User: The target is the ribosomal processing cysteine protease Prp from Mesoaciditogaceae.

Target sequence: MTRCDFFLESGEYIGFKISGHVGLGVKGKDLVCASVSALSQSTLIGLNEVLKMDIDYKIEDGMIECHLKESNECAQKIVSTLHRTLDQLSKQYPKNVSVFGTEVKR

Starting nanobody, numbered sequentially: QVQLQESGGGLVQAGSSLRLACAATGSIRSFRSLGWYRQAPGKQRGMVAIINNNDITIYADSVKGRFTISRDNAKNTVYLQMNSLKPEDTATYYCHALRHRLPPRPGAFDVYWGQGTQVTVSS

In silico complex, binder last:
């Protein structure tokens, strides 16, 4: 099960965490996990390399986590694209992907 | 204009149960996410339970197995069943909802909060 958490402050994205998807082994039922990993890494590239934003991120076994230090419209659109794409994936593979938005303070 | 109103809070003894309700003006089917948050004095407001638009639920570790979130779309109401209450559960409980922000407003979501309902659990 891949769990996707999007963290919000007053309706704006401030980070995300994706866990349970970083198995690098390929098996016939890991295509969903590989898709989530590729989408997550593409998002990090968009934020860090394309937008040149200073972000805090971690890539560990079974987890990708990102925290935005600043907000701008382009970053919001990139993270929203990830969120909405993972939502669509979770509808197709509800036993494999779950997506949540959580309001946080600070 | 969406409004959320909590009810069902009160003062109870440890080990008791309470059921909180959050009534919304308008259809709760339009919300992407519905949930309950709580804030004890001197603490930050924290997530208790969330139900997403696919009816998948998550819980804070401290309440897992004791609390259950549910919704009734016909009544436009979200519930939090709280069993085996502990003094540590004492807090103001807030209903929370997210809806996709409509154009032309920037940002990801319109955020809605209730006014809060007090739950006090005595030992």
């Amino acid at each position: 099960m891949t769990r996707c958490d999007f963290f919000l402050e007053s309706g704006e994205y401030i980070g995300f965490k994706i866990s349970g998807h970083v198995g690098l082994g390929v098996k016939g039922k890991d295509l969903v996990c590989a898709s989530v990993s590729a989408l997550s890494q593409s998002t990090l590239i968009g934020l860090n390399e394309v937008l040149k934003m200073d972000i805090d991120y971690k890539i560990e076994d079974g987890m990708i986590e990102c925290h935005l230090k600043e907000s701008n419209e382009c970053a919001q659109k990139i993270v929203s694209t990830l969120h909405r794409t993972l939502d669509q994936l979770s509808k197709q593979y509800p036993k494999n992907v779950s997506v949540f938005g959580t309001e946080v303070k600070r | 204009q969406v409004q959320l109103q909590e009810s069902g809070g009160g003062l109870v003894q440890a080990g008791s149960s309470l059921r909180l309700a959050c009534a919304a003006t308008g259809s709760i089917r339009s919300f992407r996410s519905l949930g309950w948050y709580r804030q004890a004095p001197g603490k930050q407001r924290g997530m208790v339970a969330i139900i997403n638009n696919n009816d998948i639920t998550i819980y804070a570790d401290s309440v897992k197995g004791r609390f259950t979130i549910s919704r009734d779309n016909a009544k436009n109401t979200v519930y939090l069943q709280m069993n085996s209450l502990k003094p540590e559960d004492t807090a103001t409980y807030y209903c929370h909802a997210l809806r996709h922000r409509l154009p032309p407003r920037p940002g990801a979501f319109d955020v809605y909060w209730g006014q809060g309902t007090q739950v006090t659990v005595s030992s």

Expert: Every structure and binding effect described here is computed rather than measured.

User: Would a design with p.His100Glu in the binder's CDR3 bind the target better or worse than the starting nanobody?

Expert: Better, by prediction, so it becomes the parent sequence. The starting nanobody has no reliable placement on the target. With Glu100 it gains one, and a salt bridge to the target's helical Arg84 plausibly helps anchor it.

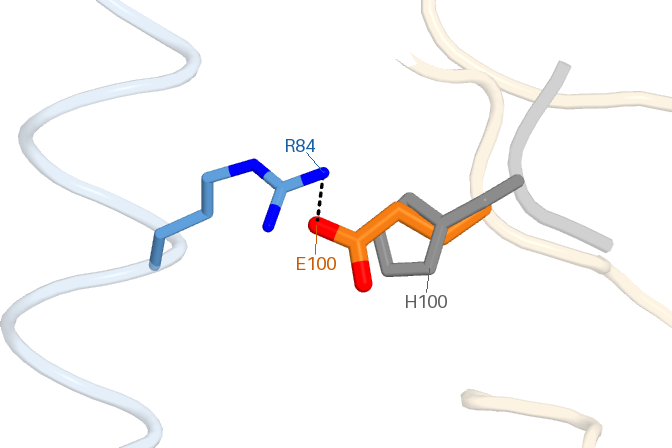
The p.His100Glu change beside target Arg84, with the old side chain gray, the new one orange and target residues blue. Only one of the repeated predictions is pictured each time, with dashes for its possible hydrogen bonds; the text follows the consensus of the predictions, so the two can differ.

User: Is binding better after p.Leu98Ser in CDR3, or not?

Expert: Not better. It is predicted to be far worse. Leu98 rests against target Leu8 and Gly101, and with serine the binder cannot be placed reliably. A small polar side chain probably leaves that hydrophobic patch uncovered.

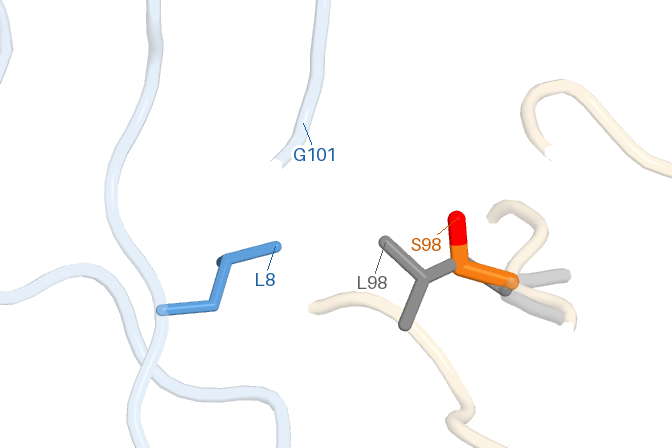
The p.Leu98Ser variant overlaid on the parent's pose, with target Leu8 and Gly101.

User: Categorise p.Leu98Ser with p.Arg101Asp, both in CDR3: affinity-enhancing, reducing or neutral?

Expert: Strongly affinity-reducing, as modelled. Binder Arg101 has no stable target contact to lose, and the binding mode is again uncertain. Losing Leu98 is enough to explain this, and aspartate offers no rescue.

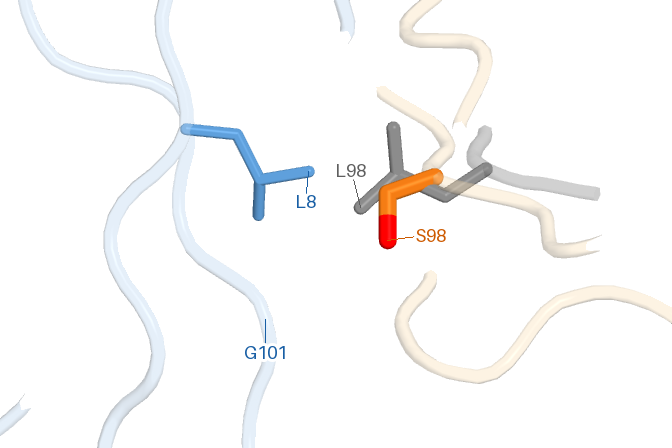
The p.Leu98Ser change near target Leu8 and Gly101.

User: Keep or toss p.Asn53Tyr in CDR2, binding-wise?

Expert: Either, since predicted binding is about the same, and the parent sequence stays. Asn53 has no consistent partner, whereas tyrosine leans on target Asp87 and Lys91. Extra contact with these charged residues brings no evident gain.

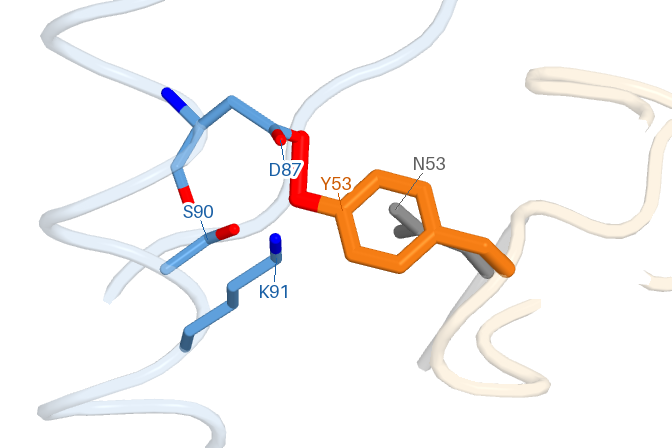
The p.Asn53Tyr change beside target Asp87, Ser90 and Lys91.

User: Should I worry about p.Asn54Asp in CDR2 with p.Phe109Lys in CDR3?

Expert: Yes, predicted binding is far worse, with no dependable pose. In the parent, Asn54 only grazes target Ser90, while Phe109 nestles against target Leu8, Tyr13 and His83 and forms a backbone hydrogen bond with Gly11. A charge in that largely nonpolar site is the likelier problem, though neither change is tested alone.

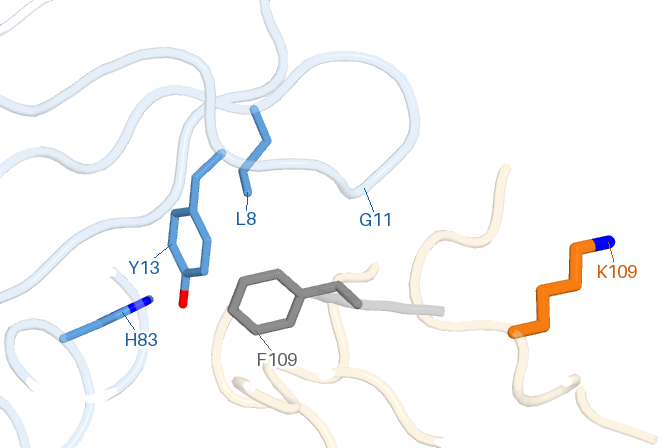
The p.Phe109Lys change overlaid on the parent's pose, with target Leu8, Gly11, Tyr13 and His83.

User: Would p.Leu98Ile with p.Ala108Arg, both in CDR3, bind better or worse than the parent sequence?

Expert: Far worse, the predictions say, and no clear pose remains. Ala108 sits against target Tyr13 and bonds backbone to backbone with Gly11, so arginine may be too bulky. Isoleucine branches closer to the backbone than leucine and may fit target Leu8 and Gly101 poorly. Either could be responsible.

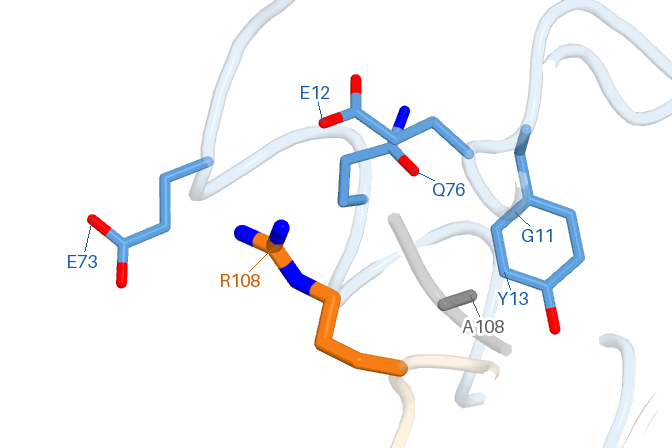
The p.Ala108Arg change near target Gly11, Glu12, Tyr13, Glu73 and Gln76.

User: Is binding better after p.Arg32Gln in CDR1, p.Ile50Val in CDR2 and p.Arg101Val in CDR3?

Expert: Better, yes, as computed, and all three carry forward. Binder position 32 gives up its salt bridge to target Asp87, but glutamine still touches that residue and hydrogen-bonds to the strand backbone at target Val99 and Gly101. Val50 only brushes the strand, where isoleucine lay against target Thr102. The backbone of binder Val101 bonds to target Arg84.

The pose also shifts. Binder Asn52 and Asn53 bond to target Ser98 and Asp87 respectively, and Glu100 now pairs with target Lys91, close to the like-charged Asp87. Binder Phe109 loses target Leu8 and Gly11. No single change can take the credit.

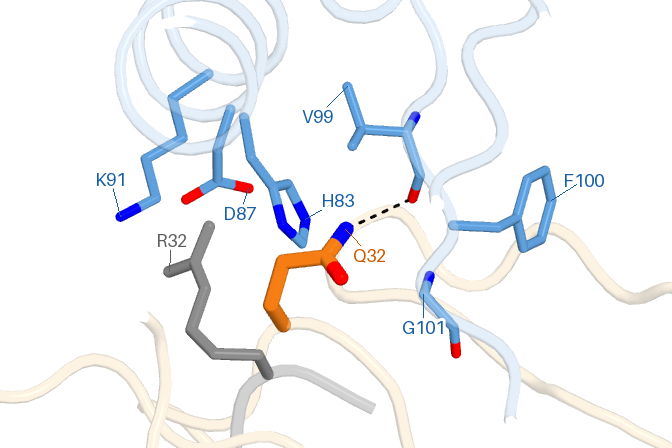
The p.Arg32Gln change among target His83, Asp87, Lys91, Val99, Phe100 and Gly101.

User: How would you categorise p.Glu100Phe in CDR3?

Expert: Affinity-enhancing in the prediction, making it the new parent sequence. The Lys91 salt bridge goes, but so does the likely repulsion from Asp87, and the ring lies along target His83, Arg84 and Asp87. Binder Phe109 settles against target Leu8 and Tyr13, and Asn54 bonds to the backbone of target Ser90, although Gln32 lets go of the strand.

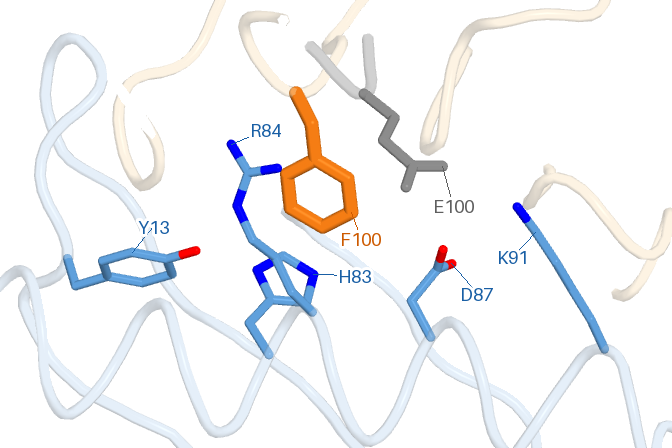
The p.Glu100Phe change near target Tyr13, His83, Arg84, Asp87 and Lys91.

User: Keep or toss p.Phe100Met in CDR3?

Expert: Toss, because modelled binding worsens greatly. Methionine touches the same target residues, His83, Arg84 and Asp87, so the contacts don't explain the drop. A rigid, flat ring may simply suit this helix surface better than a flexible chain.

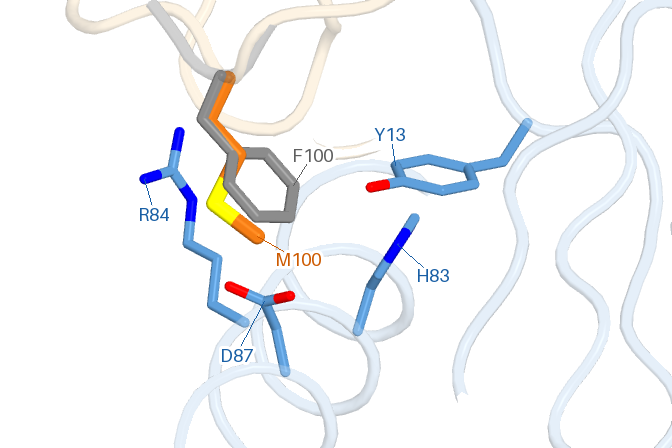
The p.Phe100Met change near target Tyr13, His83, Arg84 and Asp87.

User: Is there reason to worry about p.Ser33Tyr, p.Asn52Gly and p.Phe100Trp, one in each CDR?

Expert: Yes, binding is expected to be far worse, and the pose becomes uncertain. In the parent, Ser33 and Asn52 bond to the target backbone at Gly101 and Val99 respectively, and binder Phe100 covers the helix. Tyrosine and tryptophan may crowd their sites, while glycine has no side chain to bond with. Their effects cannot be separated.

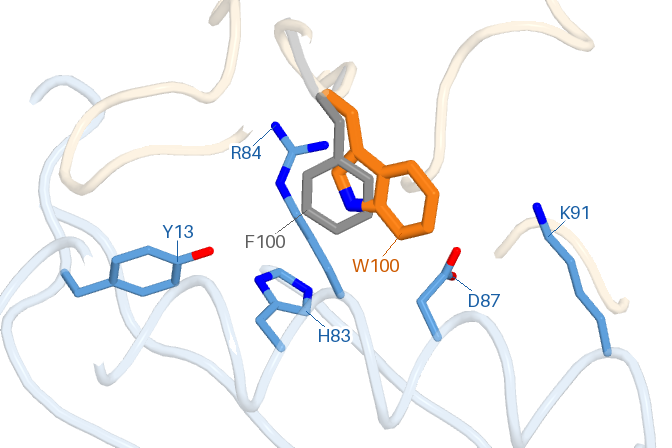
The p.Phe100Trp change overlaid on the parent's pose, with target Tyr13, His83, Arg84, Asp87 and Lys91.

User: Would p.Ser33Glu in CDR1 with p.Val101Gly in CDR3 bind better or worse?

Expert: Far worse, by prediction. Yet Glu33 keeps the bond to target Gly101, the new glycine keeps the one to target Arg84, and binder Pro106 reaches target Lys77. The contacts show no cause. Burying a charge or loosening CDR3 might be costly.

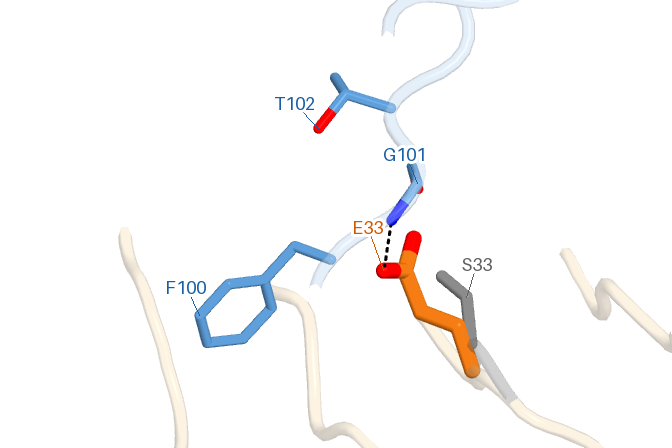
The p.Ser33Glu change beside target Phe100, Gly101 and Thr102.

User: Is binding better after p.Asn54Leu in CDR2 and p.Phe100Asn in CDR3, or not?

Expert: No, it is computed to be far worse. Leu54 trades the bond to target Ser90 for contact with Pro94 and Ser98. Asn100 bonds to target Arg84 but lacks the ring's broad contact. Binder Phe109 leaves target Leu8 and Tyr13, while Gln32 regains the strand. Lost hydrophobic contact may outweigh the new bonds, though neither change is isolated.

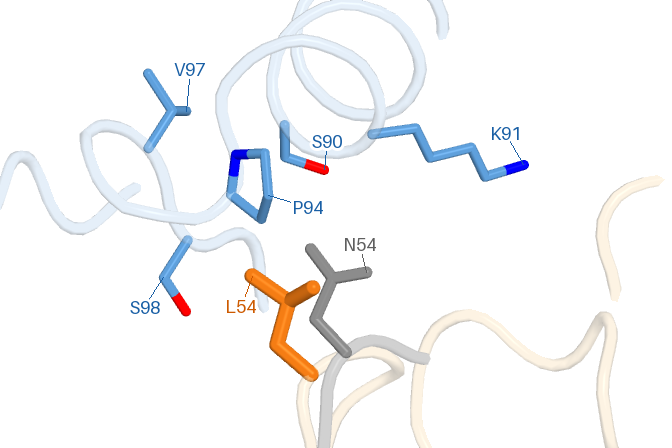
The p.Asn54Leu change near target Ser90, Lys91, Pro94, Val97 and Ser98.

User: Which category fits p.Leu98Thr in CDR3?

Expert: Sharply affinity-reducing, as modelled. Threonine hardly reaches target Leu8 and loses Gly101, and a new contact between binder Ala108 and target Tyr13 doesn't compensate. As with serine, the site seems to miss leucine's nonpolar reach.

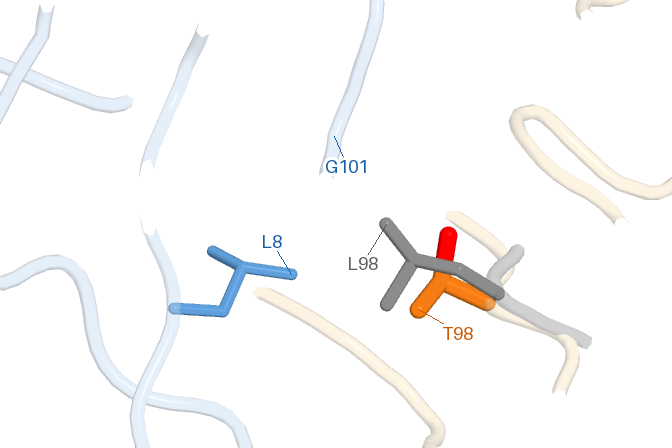
The p.Leu98Thr change beside target Leu8 and Gly101.

User: Keep or toss p.Leu102Gln with p.Val111Ala, both in CDR3?

Expert: Keep both, as predicted binding improves. Gln102 just grazes target Arg84, where leucine had no regular partner, and Ala111 gives up a faint touch on target Gly11. These contacts explain little. The benefit may be indirect, since binder Gln32 gains hydrogen bonds to target His83 and the Val99 backbone.

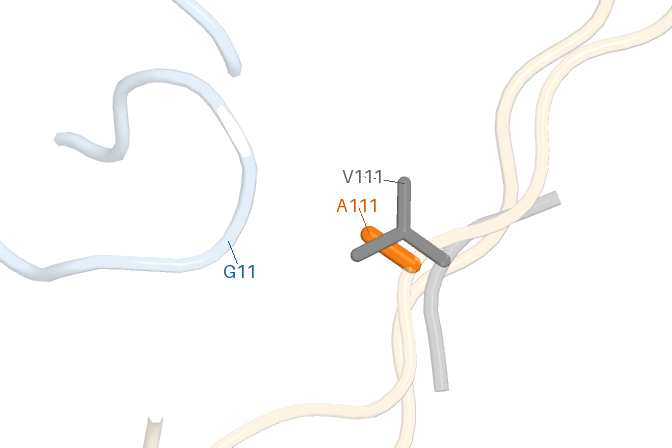
The p.Val111Ala change near target Gly11.

User: Should p.Gln32Asn in CDR1 worry me?

Expert: Yes, binding is predicted to worsen. Gln32 links the target's helix and strand, bonding to His83 and the backbone of Val99 and Gly101. Asparagine bonds only to target Asp87. One carbon shorter, it probably cannot span the gap.

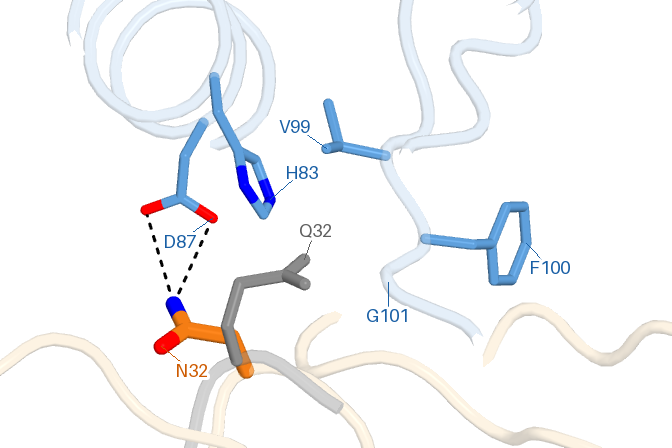
The p.Gln32Asn change among target His83, Asp87, Val99, Phe100 and Gly101.

User: Would p.Asn53Asp in CDR2 with p.Phe109Val in CDR3 bind better or worse?

Expert: Better, according to the prediction, so both join the parent sequence. Asp53 exchanges a hydrogen bond to target Asp87 for a salt bridge with Lys91, despite Asp87's like charge nearby. Binder Gln32 now bonds to Asp87. Val109 keeps contact with target Leu8 and Tyr13 and adds Gly11, suggesting that this site needs no ring. Either change could supply the gain.

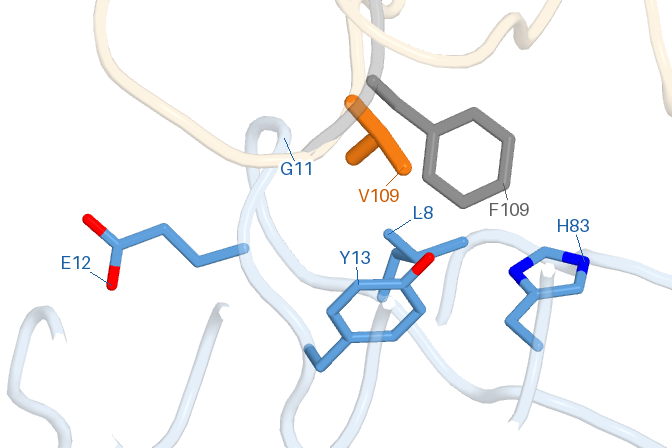
The p.Phe109Val change near target Leu8, Gly11, Glu12, Tyr13 and His83.

User: Is binding better after p.Asn52Met in CDR2?

Expert: No, predicted binding is far worse, and the binder has no trustworthy placement. Asn52 bonds to the backbone of target Val99 and lies against target Phe100. Methionine cannot donate that side-chain hydrogen bond, which probably helps position CDR2.

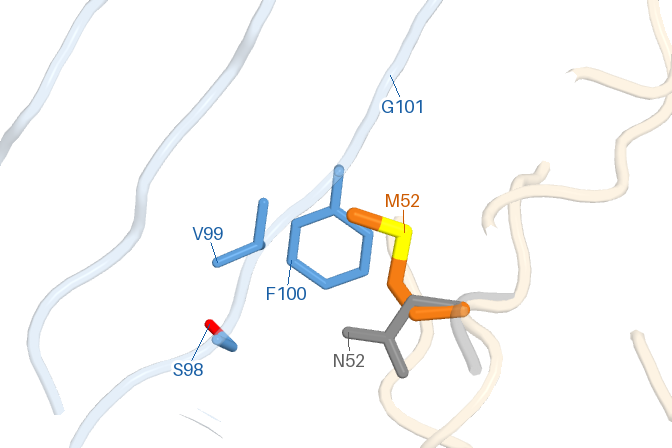
The p.Asn52Met variant overlaid on the parent's pose, with target Ser98, Val99, Phe100 and Gly101.

User: Which design is best overall, and what does this target want?

Expert: The best carries p.Arg32Gln, p.Ile50Val, p.Asn53Asp, p.His100Phe, p.Arg101Val, p.Leu102Gln, p.Phe109Val and p.Val111Ala. It is predicted to bind far better than the start, with a confidently modelled interface.

Its sequence is: QVQLQESGGGLVQAGSSLRLACAATGSIRSFQSLGWYRQAPGKQRGMVAVINDNDITIYADSVKGRFTISRDNAKNTVYLQMNSLKPEDTATYYCHALRFVQPPRPGAVDAYWGQGTQVTVSS

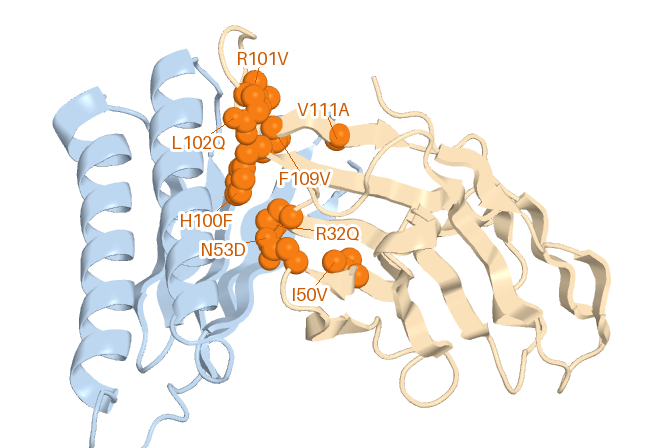
The whole final complex, with the target pale blue, the binder pale orange and side chains that differ from the start as orange spheres.

The predictions favor a binder that grips both the target's helix, from His83 to Lys91, and its strand, from Val99 to Glu103. Along the strand backbone they favor neutral hydrogen-bonding side chains on the binder: Gln32, long enough to reach the helix too, Ser33 and Asn52. Binder Ile56 and Ile58 cover target Phe100, and framework Tyr37 and Trp113 meet target Glu103, though none of these four is varied.

On the helix, the predictions favor phenylalanine at binder position 100. Around target Leu8 and Tyr13, they favor leucine at binder position 98 and nonpolar residues such as Ala108 and Val109. Binder Asp53 and Asn54 suit target Lys91 and Ser90, on evidence from combined changes only.

The predictions argue against small polar residues at binder position 98, a shorter amide at 32, and methionine at 52 or 100. Less certainly, they argue against bulk or charge at 33 and positive charge at 108 or 109.